# A nanobody interface with the ribonuclease P protein component

The target was the ribonuclease P protein component from Katanobacteria: MLIKKHRLTTRYEYGKVRRDGTHIPSRFFHLYYLKRYDPTEDTKVGIVVSNKFSKSAPERNHLKRIFREIIRTNFGKIKSGYWIVVHPKFNAKEAKYEKINLDFLKILQKSPFAQEL

The starting binder was a nanobody (VHH) of 124 residues: QVQLVESGGGLVQAGDSLTLSCAASGRISDRYYIGWFRQHPGKEREFVASIRWGYDVTYYADSVKGRFTISRDDVKNMVYLQMNSLKPEDTAVYYCAALYAGRRLLRPESYDYWGQGTQVTVSS

Backbone model:
Amino acid sequence: MLIKKHRLTTRYEYGKVRRDGTHIPSRFFHLYYLKRYDPTEDTKVGIVVSNKFSKSAPERNHLKRIFREIIRTNFGKIKSGYWIVVHPKFNAKEAKYEKINLDFLKILQKSPFAQEL
Amino acid sequence: QVQLVESGGGLVQAGDSLTLSCAASGRISDRYYIGWFRQHPGKEREFVASIRWGYDVTYYADSVKGRFTISRDDVKNMVYLQMNSLKPEDTAVYYCAALYAGRRLLRPESYDYWGQGTQVTVSS
């Protein structure tokens, strides 16, 4: 399952979110979000796993796959018009998928990028 | 830029099931929810259910939870409302409607595109 148009891909995009974005910490990850000027543009998400937390490329790729799946399954609950960066914490590599997903849902509830009823 | 056409309404007895269809055409993308509203005689339109295009994210009004199921077919550009255990209180004109993600989902004024409606009548 691939989210092509919904991926942050450039240094500029990641840099913009880092500089101007809002931080939400959670149990298993840090999340940064930036509201875009045009609220109708496609929301884009990036997942960053630092070499500082794991030097094993297979391990980093596994963690990215977990977070991609969490984003994919919950994406329909997210508004358009945001750039979002997720930084998994080291403890996420030992956590069950279900626990990380619940953590993400809690963050979504607190966020301005959750779809409003 | 999006056109919606409902079908499948009719007269049924209480306890029966009925499936409504919404054919969507035009420039549909995963920035849209497609949903159903209904209008009872003499009342304002009320939210029934919605689904995010391209995803299986759904929302239901409390009055229909457990009885109605919304689904989609991306290949045919169709959205379906399966209505089970129908009650006389479900009698209404049912409208298919579309809104882009980011507007309020329960508010009819947030929806940019509307179908013509299909009548559902549930007799006791």

The site comprised the target's N-terminal Lys5 and His6, a loop from Pro39 to Asp42, a helix end and adjoining loop from Phe75 to Ser80, and the C-terminal tail, Gln115 to Leu117. Residues are numbered sequentially along each chain, without an antibody numbering scheme. All structures and changes in binding were computed, and none was measured in the laboratory. Each step mutated the best design so far, called the parent.

## CDR3 and the target's tail

The first step combined Gly102Asn, Arg103Glu and Leu105Phe, and gave a binder predicted to be far looser than the parent. In the parent, the binder's Gly102 and Arg103 hydrogen-bonded through their backbones to the target's Gln115, while Leu105 paired backbone to backbone with Glu116 and lay against Leu117. The variant could not be placed reliably on the target. A new negative charge near Glu116 may have been unfavorable, but no single mutation could be blamed.

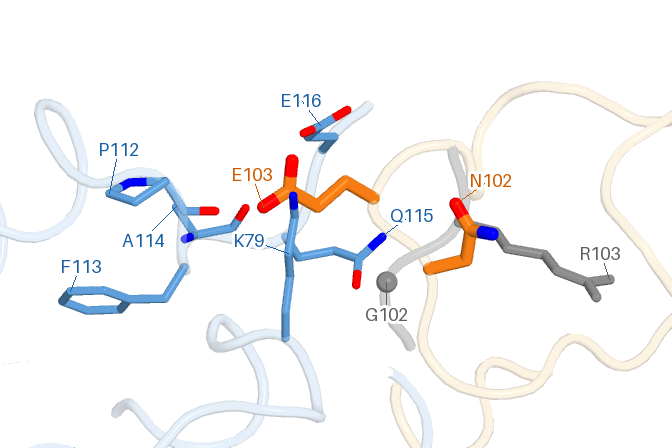
Arg103Glu and Gly102Asn are laid onto the parent's pose near the target's Lys79, Gln115 and Glu116, with old side chains gray, new ones orange and target residues blue. Dashes in these pictures mark polar contacts in a single prediction; only those that persist from model to model count as bonds in the text.

## Position 33 in CDR1

After Tyr33Ser, predicted binding remained comparable, and the parent was retained. The tyrosine had hydrogen-bonded to the backbone of the target's Gly76 and rested against Gln115, whereas serine made no lasting contact. Tyrosine's two interactions apparently brought little net benefit.

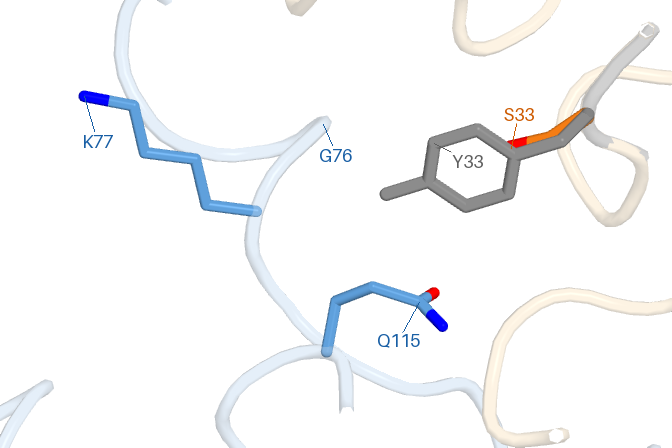
Tyr33Ser is shown beside the target's Gly76, Lys77 and Gln115.

Tyr33Phe merited attention because it improved predicted binding, and the variant became the parent. Phenylalanine gave up the bond to the target's Gly76 but stayed against Gln115, and the binder's Arg31 gained contact with Ser80. Taken with the serine result, this suggested that nonpolar contact was useful here, and that the hydroxyl cost more to strip of water than its hydrogen bond repaid.

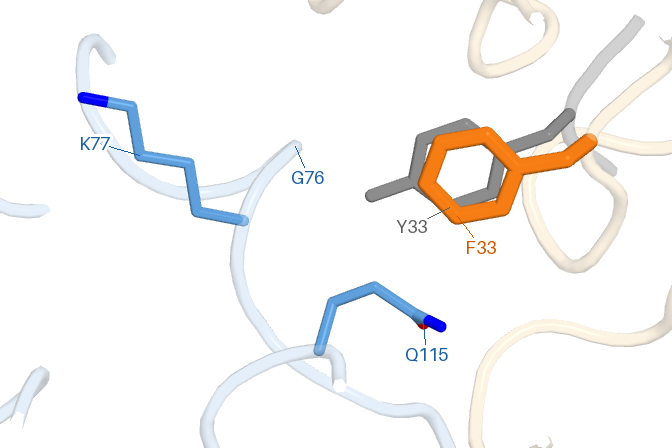
Tyr33Phe is shown beside the target's Gly76, Lys77 and Gln115.

## Between the target's Thr40 loop and its tail

The next step, Arg31Lys with Leu99Trp and Leu105Lys, greatly worsened predicted binding. The binder's Arg31 had formed a salt bridge with the target's Asp42 and a hydrogen bond to the Thr40 backbone. Leu99 had only grazed Gln115, and Leu105 had held the tail. No dependable pose emerged, so crowding by tryptophan and a charge beside the nonpolar Leu117 remained only possible causes.

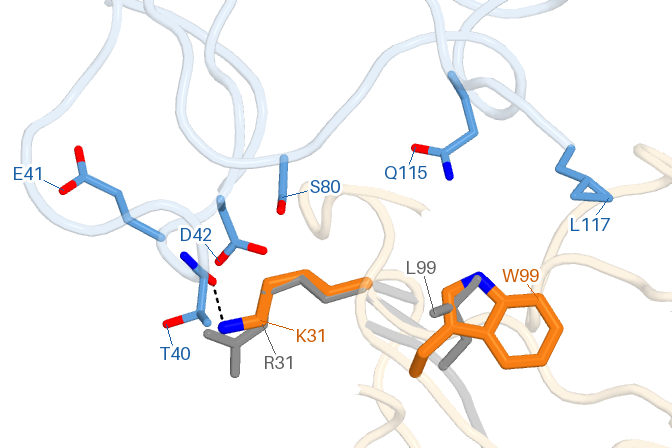
Arg31Lys and Leu99Trp are shown with the target's Thr40, Asp42, Ser80 and Gln115.

With Tyr100Arg, Arg104Asn and Leu106Gly, computed binding went down sharply. In the parent, Tyr100 lay on the target's Thr40 and bonded to its backbone, Arg104 paired with Glu116, and both Arg104 and Leu106 touched Leu117. The variant's position was uncertain. Losing a ring, a salt bridge and a hydrophobic contact together plausibly removed too much support.

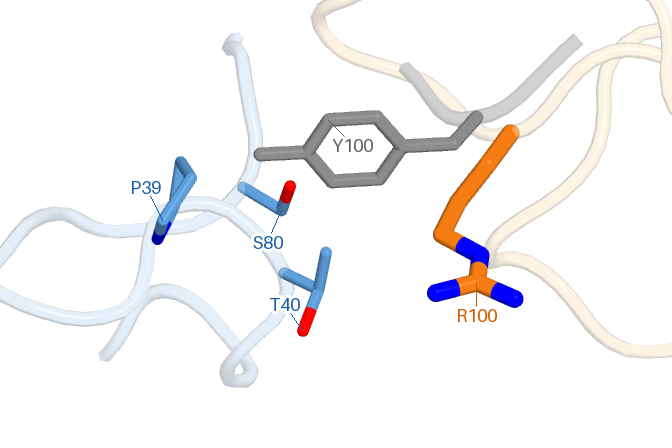
Tyr100Arg is shown with the target's Pro39, Thr40 and Ser80.

Ala101Val, Arg104Gln and Leu105Asn made modelled binding weaker, and were also discarded. Val101 lost alanine's backbone hydrogen bond to the target's Ser80, and the binder's Arg31 lost contact with the same residue. Gln104 still touched Leu117 but could not form the salt bridge with Glu116. Asn105 kept the tail contacts and added a hydrogen bond to Gln115, while the binder's Arg52 gained one to the Phe75 backbone. These new bonds apparently did not offset the losses.

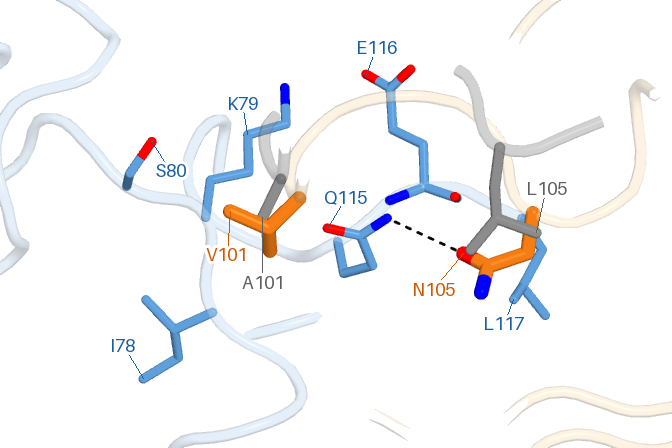
Leu105Asn and Ala101Val are shown with the target's Ser80, Gln115, Glu116 and Leu117.

Arg31Asn, Gly102Phe and Arg104Lys gave a binder predicted to be tighter than the parent, and all three were carried forward. Asn31 hydrogen-bonded to the target's Asp42, replacing arginine's salt bridge and its bond to Thr40. Phe102 lost the backbone bond to Gln115 but settled against Pro39 and Thr40, and Lys104 touched Glu116 without a salt bridge. Elsewhere, the binder's Asp30 gained packing against His6, and Ala101 lost its bond to Ser80. Aromatic rings sit well on proline, making Phe102 a plausible source of the gain, although it was not tested alone.

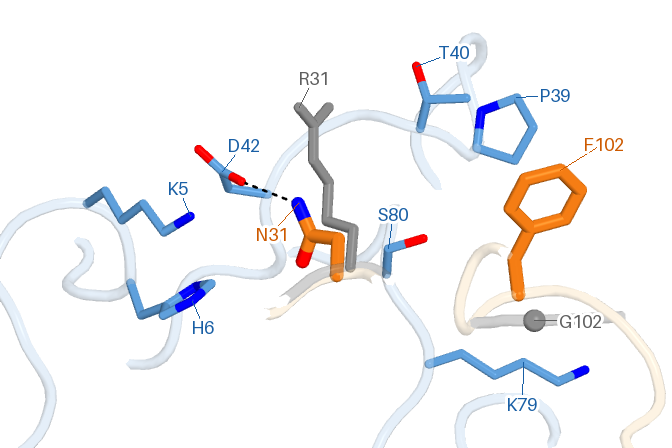
Arg31Asn and Gly102Phe are shown with the target's Pro39, Thr40, Asp42 and Ser80.

## CDR2 and the helix end

After Tyr55Trp, Val57Leu and Lys104Asn, predicted binding deteriorated severely. Tyr55 had covered the target's Phe75 and Gly76, but tryptophan kept only Phe75. Leu57 contacted Gly76 and Lys77 as valine had. Asn104 moved from Glu116 to Leu117, bonding to its backbone, and the binder's Ala101 regained a backbone bond with Ser80. Larger side chains may have fitted the helix end poorly, or the positive charge near Glu116 may have been missed.

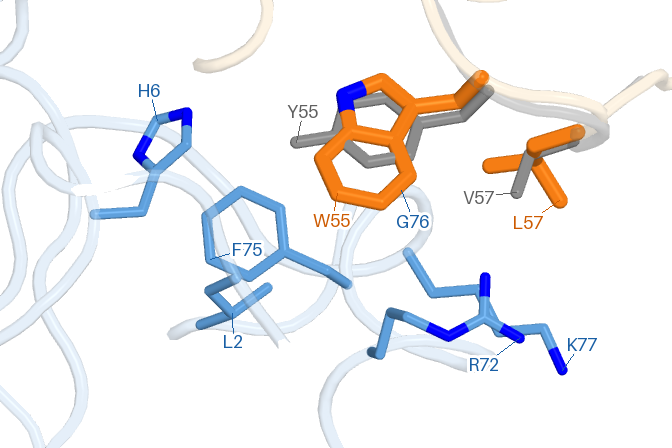
Tyr55Trp and Val57Leu are shown with the target's Arg72, Phe75, Gly76 and Lys77.

Val57Ser, Tyr100Phe and Asp112Glu were of interest because together they strengthened predicted binding, giving a new parent. Ser57 kept contact with the target's Gly76 and released Lys77. Phe100 lay against Ser80 as well as Thr40, while the binder's residue 112 had no persistent contact in either form. Removing a hydroxyl may have let the ring at 100 seat better, but the contributions could not be separated.

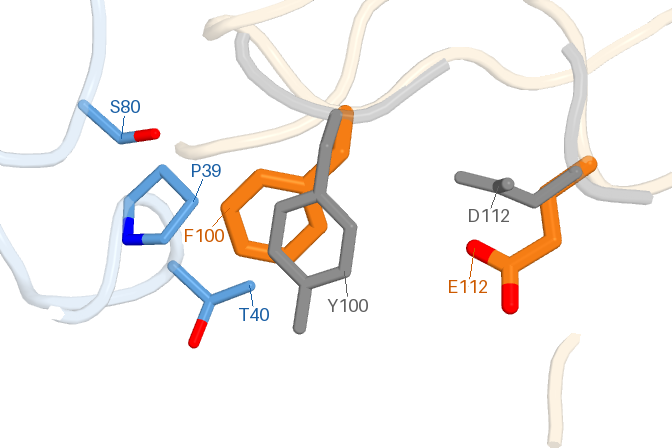
Tyr100Phe and Asp112Glu are shown with the target's Pro39, Thr40 and Ser80.

## The target's N terminus and Pro39

The following step, Asp30Glu with Leu99Ala and Phe102Leu, greatly worsened computed binding. The binder's Asp30 had formed a salt bridge with the target's Lys5 and a hydrogen bond with His6, despite lying near the like-charged Asp42. Leu99 had brushed Gln115, and Phe102 had covered Pro39 and Thr40. Without a trustworthy pose for the variant, disruption of either patch could only be inferred.

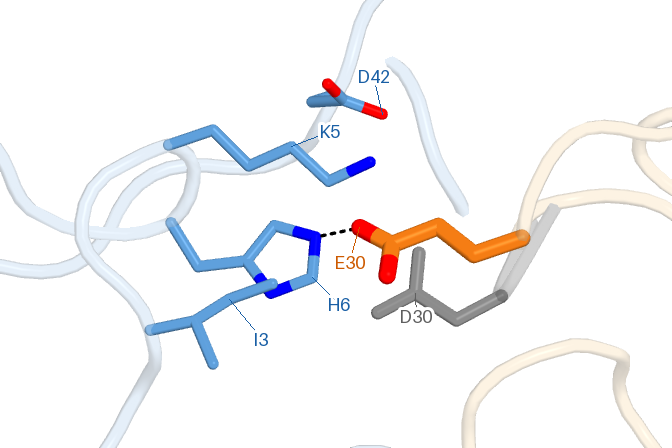
Asp30Glu is shown with the target's Ile3, Lys5, His6 and Asp42.

With Asp30Glu, Tyr59Phe and Phe102Tyr, predicted binding fell steeply, and the parent again stood. Glu30 kept the salt bridge to the target's Lys5 and no longer lay close to Asp42, but lost both the hydrogen bond and the packing with His6. Phe59 still touched Leu117, and Tyr102 still covered Pro39 and Thr40. The shorter aspartate thus seemed better suited to engaging Lys5 and His6 together, although a penalty for the hydroxyl at 102 could not be excluded.

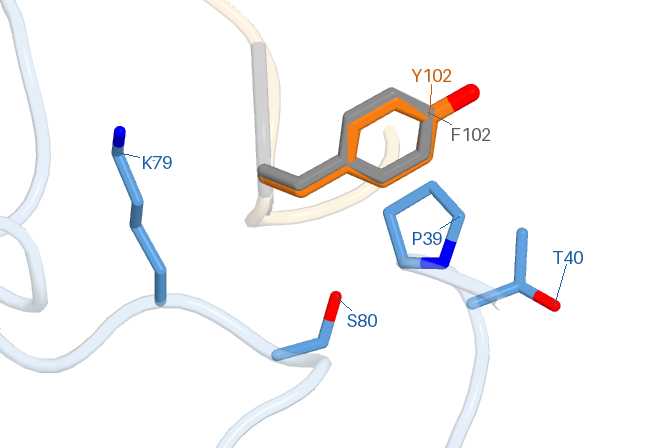
Phe102Tyr is shown with the target's Pro39, Thr40, Lys79 and Ser80.

## Around the target's Gln115

Asn31Leu, Phe33Gln and Tyr55Trp made modelled binding much weaker. In the parent, Asn31 bonded to the target's Asp42, Phe33 rested on Gln115, and Tyr55 covered Phe75 and Gly76. The variant had no well-defined placement. A leucine side chain cannot hydrogen-bond to aspartate, and tryptophan at 55 had already appeared in one large loss, but the cause remained open.

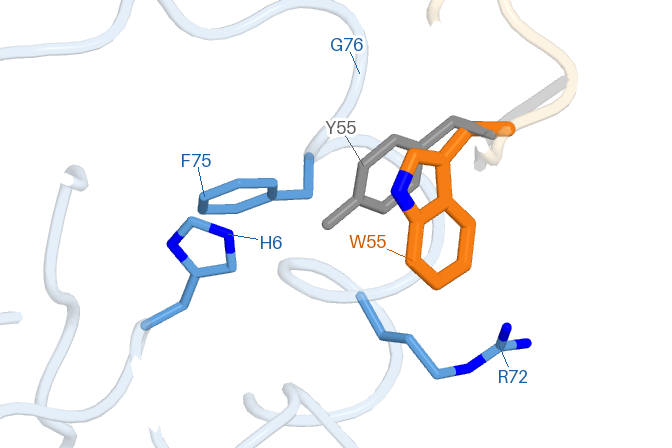
Tyr55Trp is laid onto the parent's pose beside the target's His6, Arg72, Phe75 and Gly76.

Phe33His, Tyr55Ser and Lys104Leu gave a binder expected to be far looser than the parent. His33 stayed against the target's Gln115 and added a hydrogen bond to it, Leu104 touched Leu117 as well as Glu116, and the binder's Asn31 gained contact with Ser80. Ser55, however, lost Phe75 and scarcely reached Gly76. Uncovering the helix end was a likely cost, as was removing the positive charge at 104.

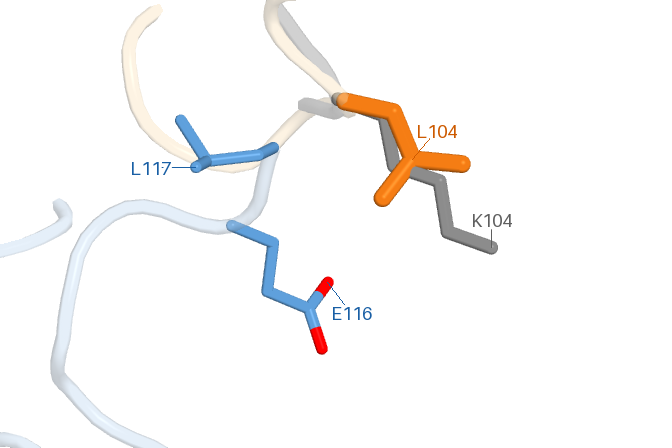
Lys104Leu is shown with the target's Glu116 and Leu117.

After Phe33Leu, Tyr59Phe and Ala101Ser, predicted binding improved, and the variant became the parent. Leu33 preserved the contact with the target's Gln115, showing that it did not require a ring, and Phe59 shifted from Leu117 to Gln115. Ala101 had only skimmed the target, whereas Ser101 hydrogen-bonded to the Ser80 backbone and, through its own backbone, to Gln115. The binder's Lys104 also gained a salt bridge with Glu116. Together the mutations appeared to seat the tail more closely.

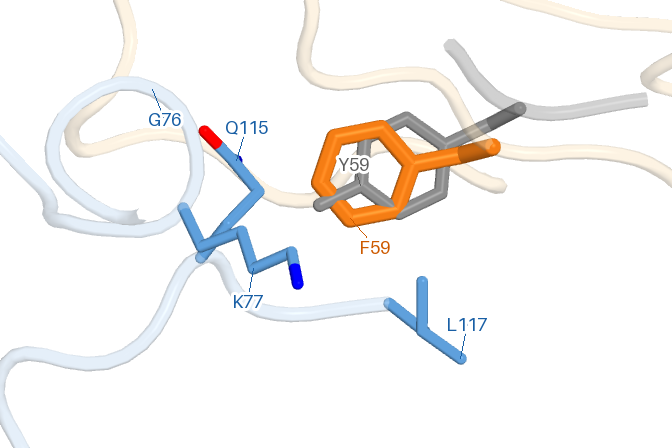
Tyr59Phe is shown with the target's Gly76, Lys77, Gln115 and Leu117.

Leu105Gln merited attention because it severely impaired predicted binding, and it was discarded. Leucine had lain against the target's Gln115 and Leu117 while its backbone paired with Glu116. With glutamine, no reliable pose was found. Since either residue can make that backbone bond, the loss pointed to a need for leucine's hydrophobic side chain.

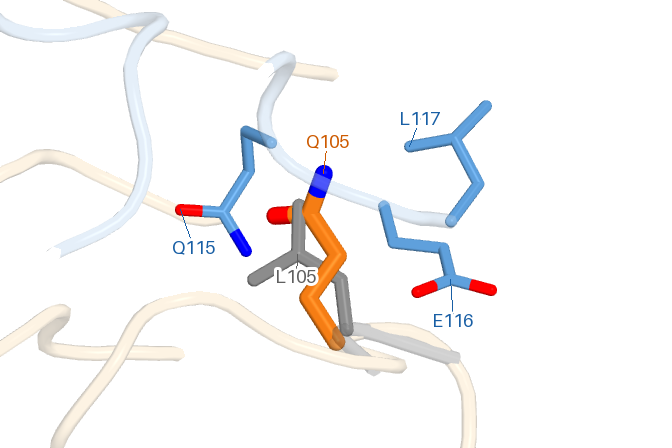
Leu105Gln is laid onto the parent's pose beside the target's Gln115, Glu116 and Leu117.

## The interface as a whole

The best design carried Arg31Asn, Tyr33Leu, Val57Ser, Tyr59Phe, Tyr100Phe, Ala101Ser, Gly102Phe, Arg104Lys and Asp112Glu. Its interface was modelled with confidence, and it was predicted to bind far better than the starting nanobody.

Its sequence was: QVQLVESGGGLVQAGDSLTLSCAASGRISDNYLIGWFRQHPGKEREFVASIRWGYDSTFYADSVKGRFTISRDDVKNMVYLQMNSLKPEDTAVYYCAALFSFRKLLRPESYEYWGQGTQVTVSS

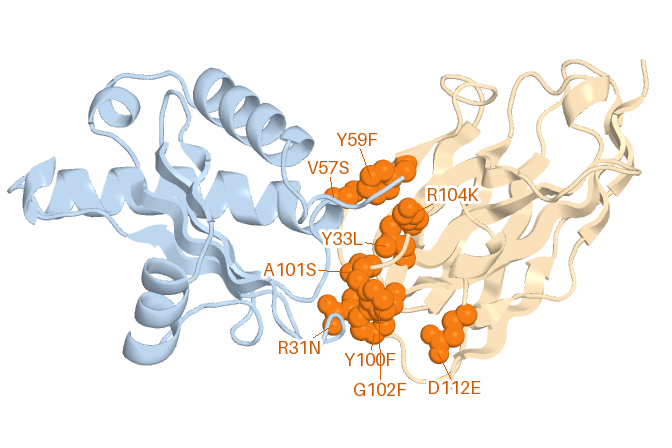
The final complex is shown with the target pale blue, the binder pale orange and side chains that differ from the start as orange spheres.

At the target's tail, the predictions favored binder leucines at 105 and 106 against Leu117, a positive side chain at 104 beside Glu116, and nonpolar residues at 33 and 59 against Gln115. At the helix end, they favored Tyr55 over Phe75 and Gly76, with a small residue at 57. The binder's Arg52 bonded to the backbone there but was never varied. Along the target's Pro39, Thr40 and Ser80, they favored phenylalanines at 100 and 102 flanking a small hydrogen-bonding residue at 101. In CDR1, they favored Asp30 facing the target's Lys5 and His6, and a hydrogen-bond donor at 31 facing Asp42.

The predictions disfavored every variant that replaced the binder's Leu105 or Tyr55, lengthened Asp30 to glutamate, or removed the charge at 104. Added hydrogen bonds did not rescue such variants. Only positions 33 and 105 were mutated alone, so the other preferences rested on combined mutations and were less certain.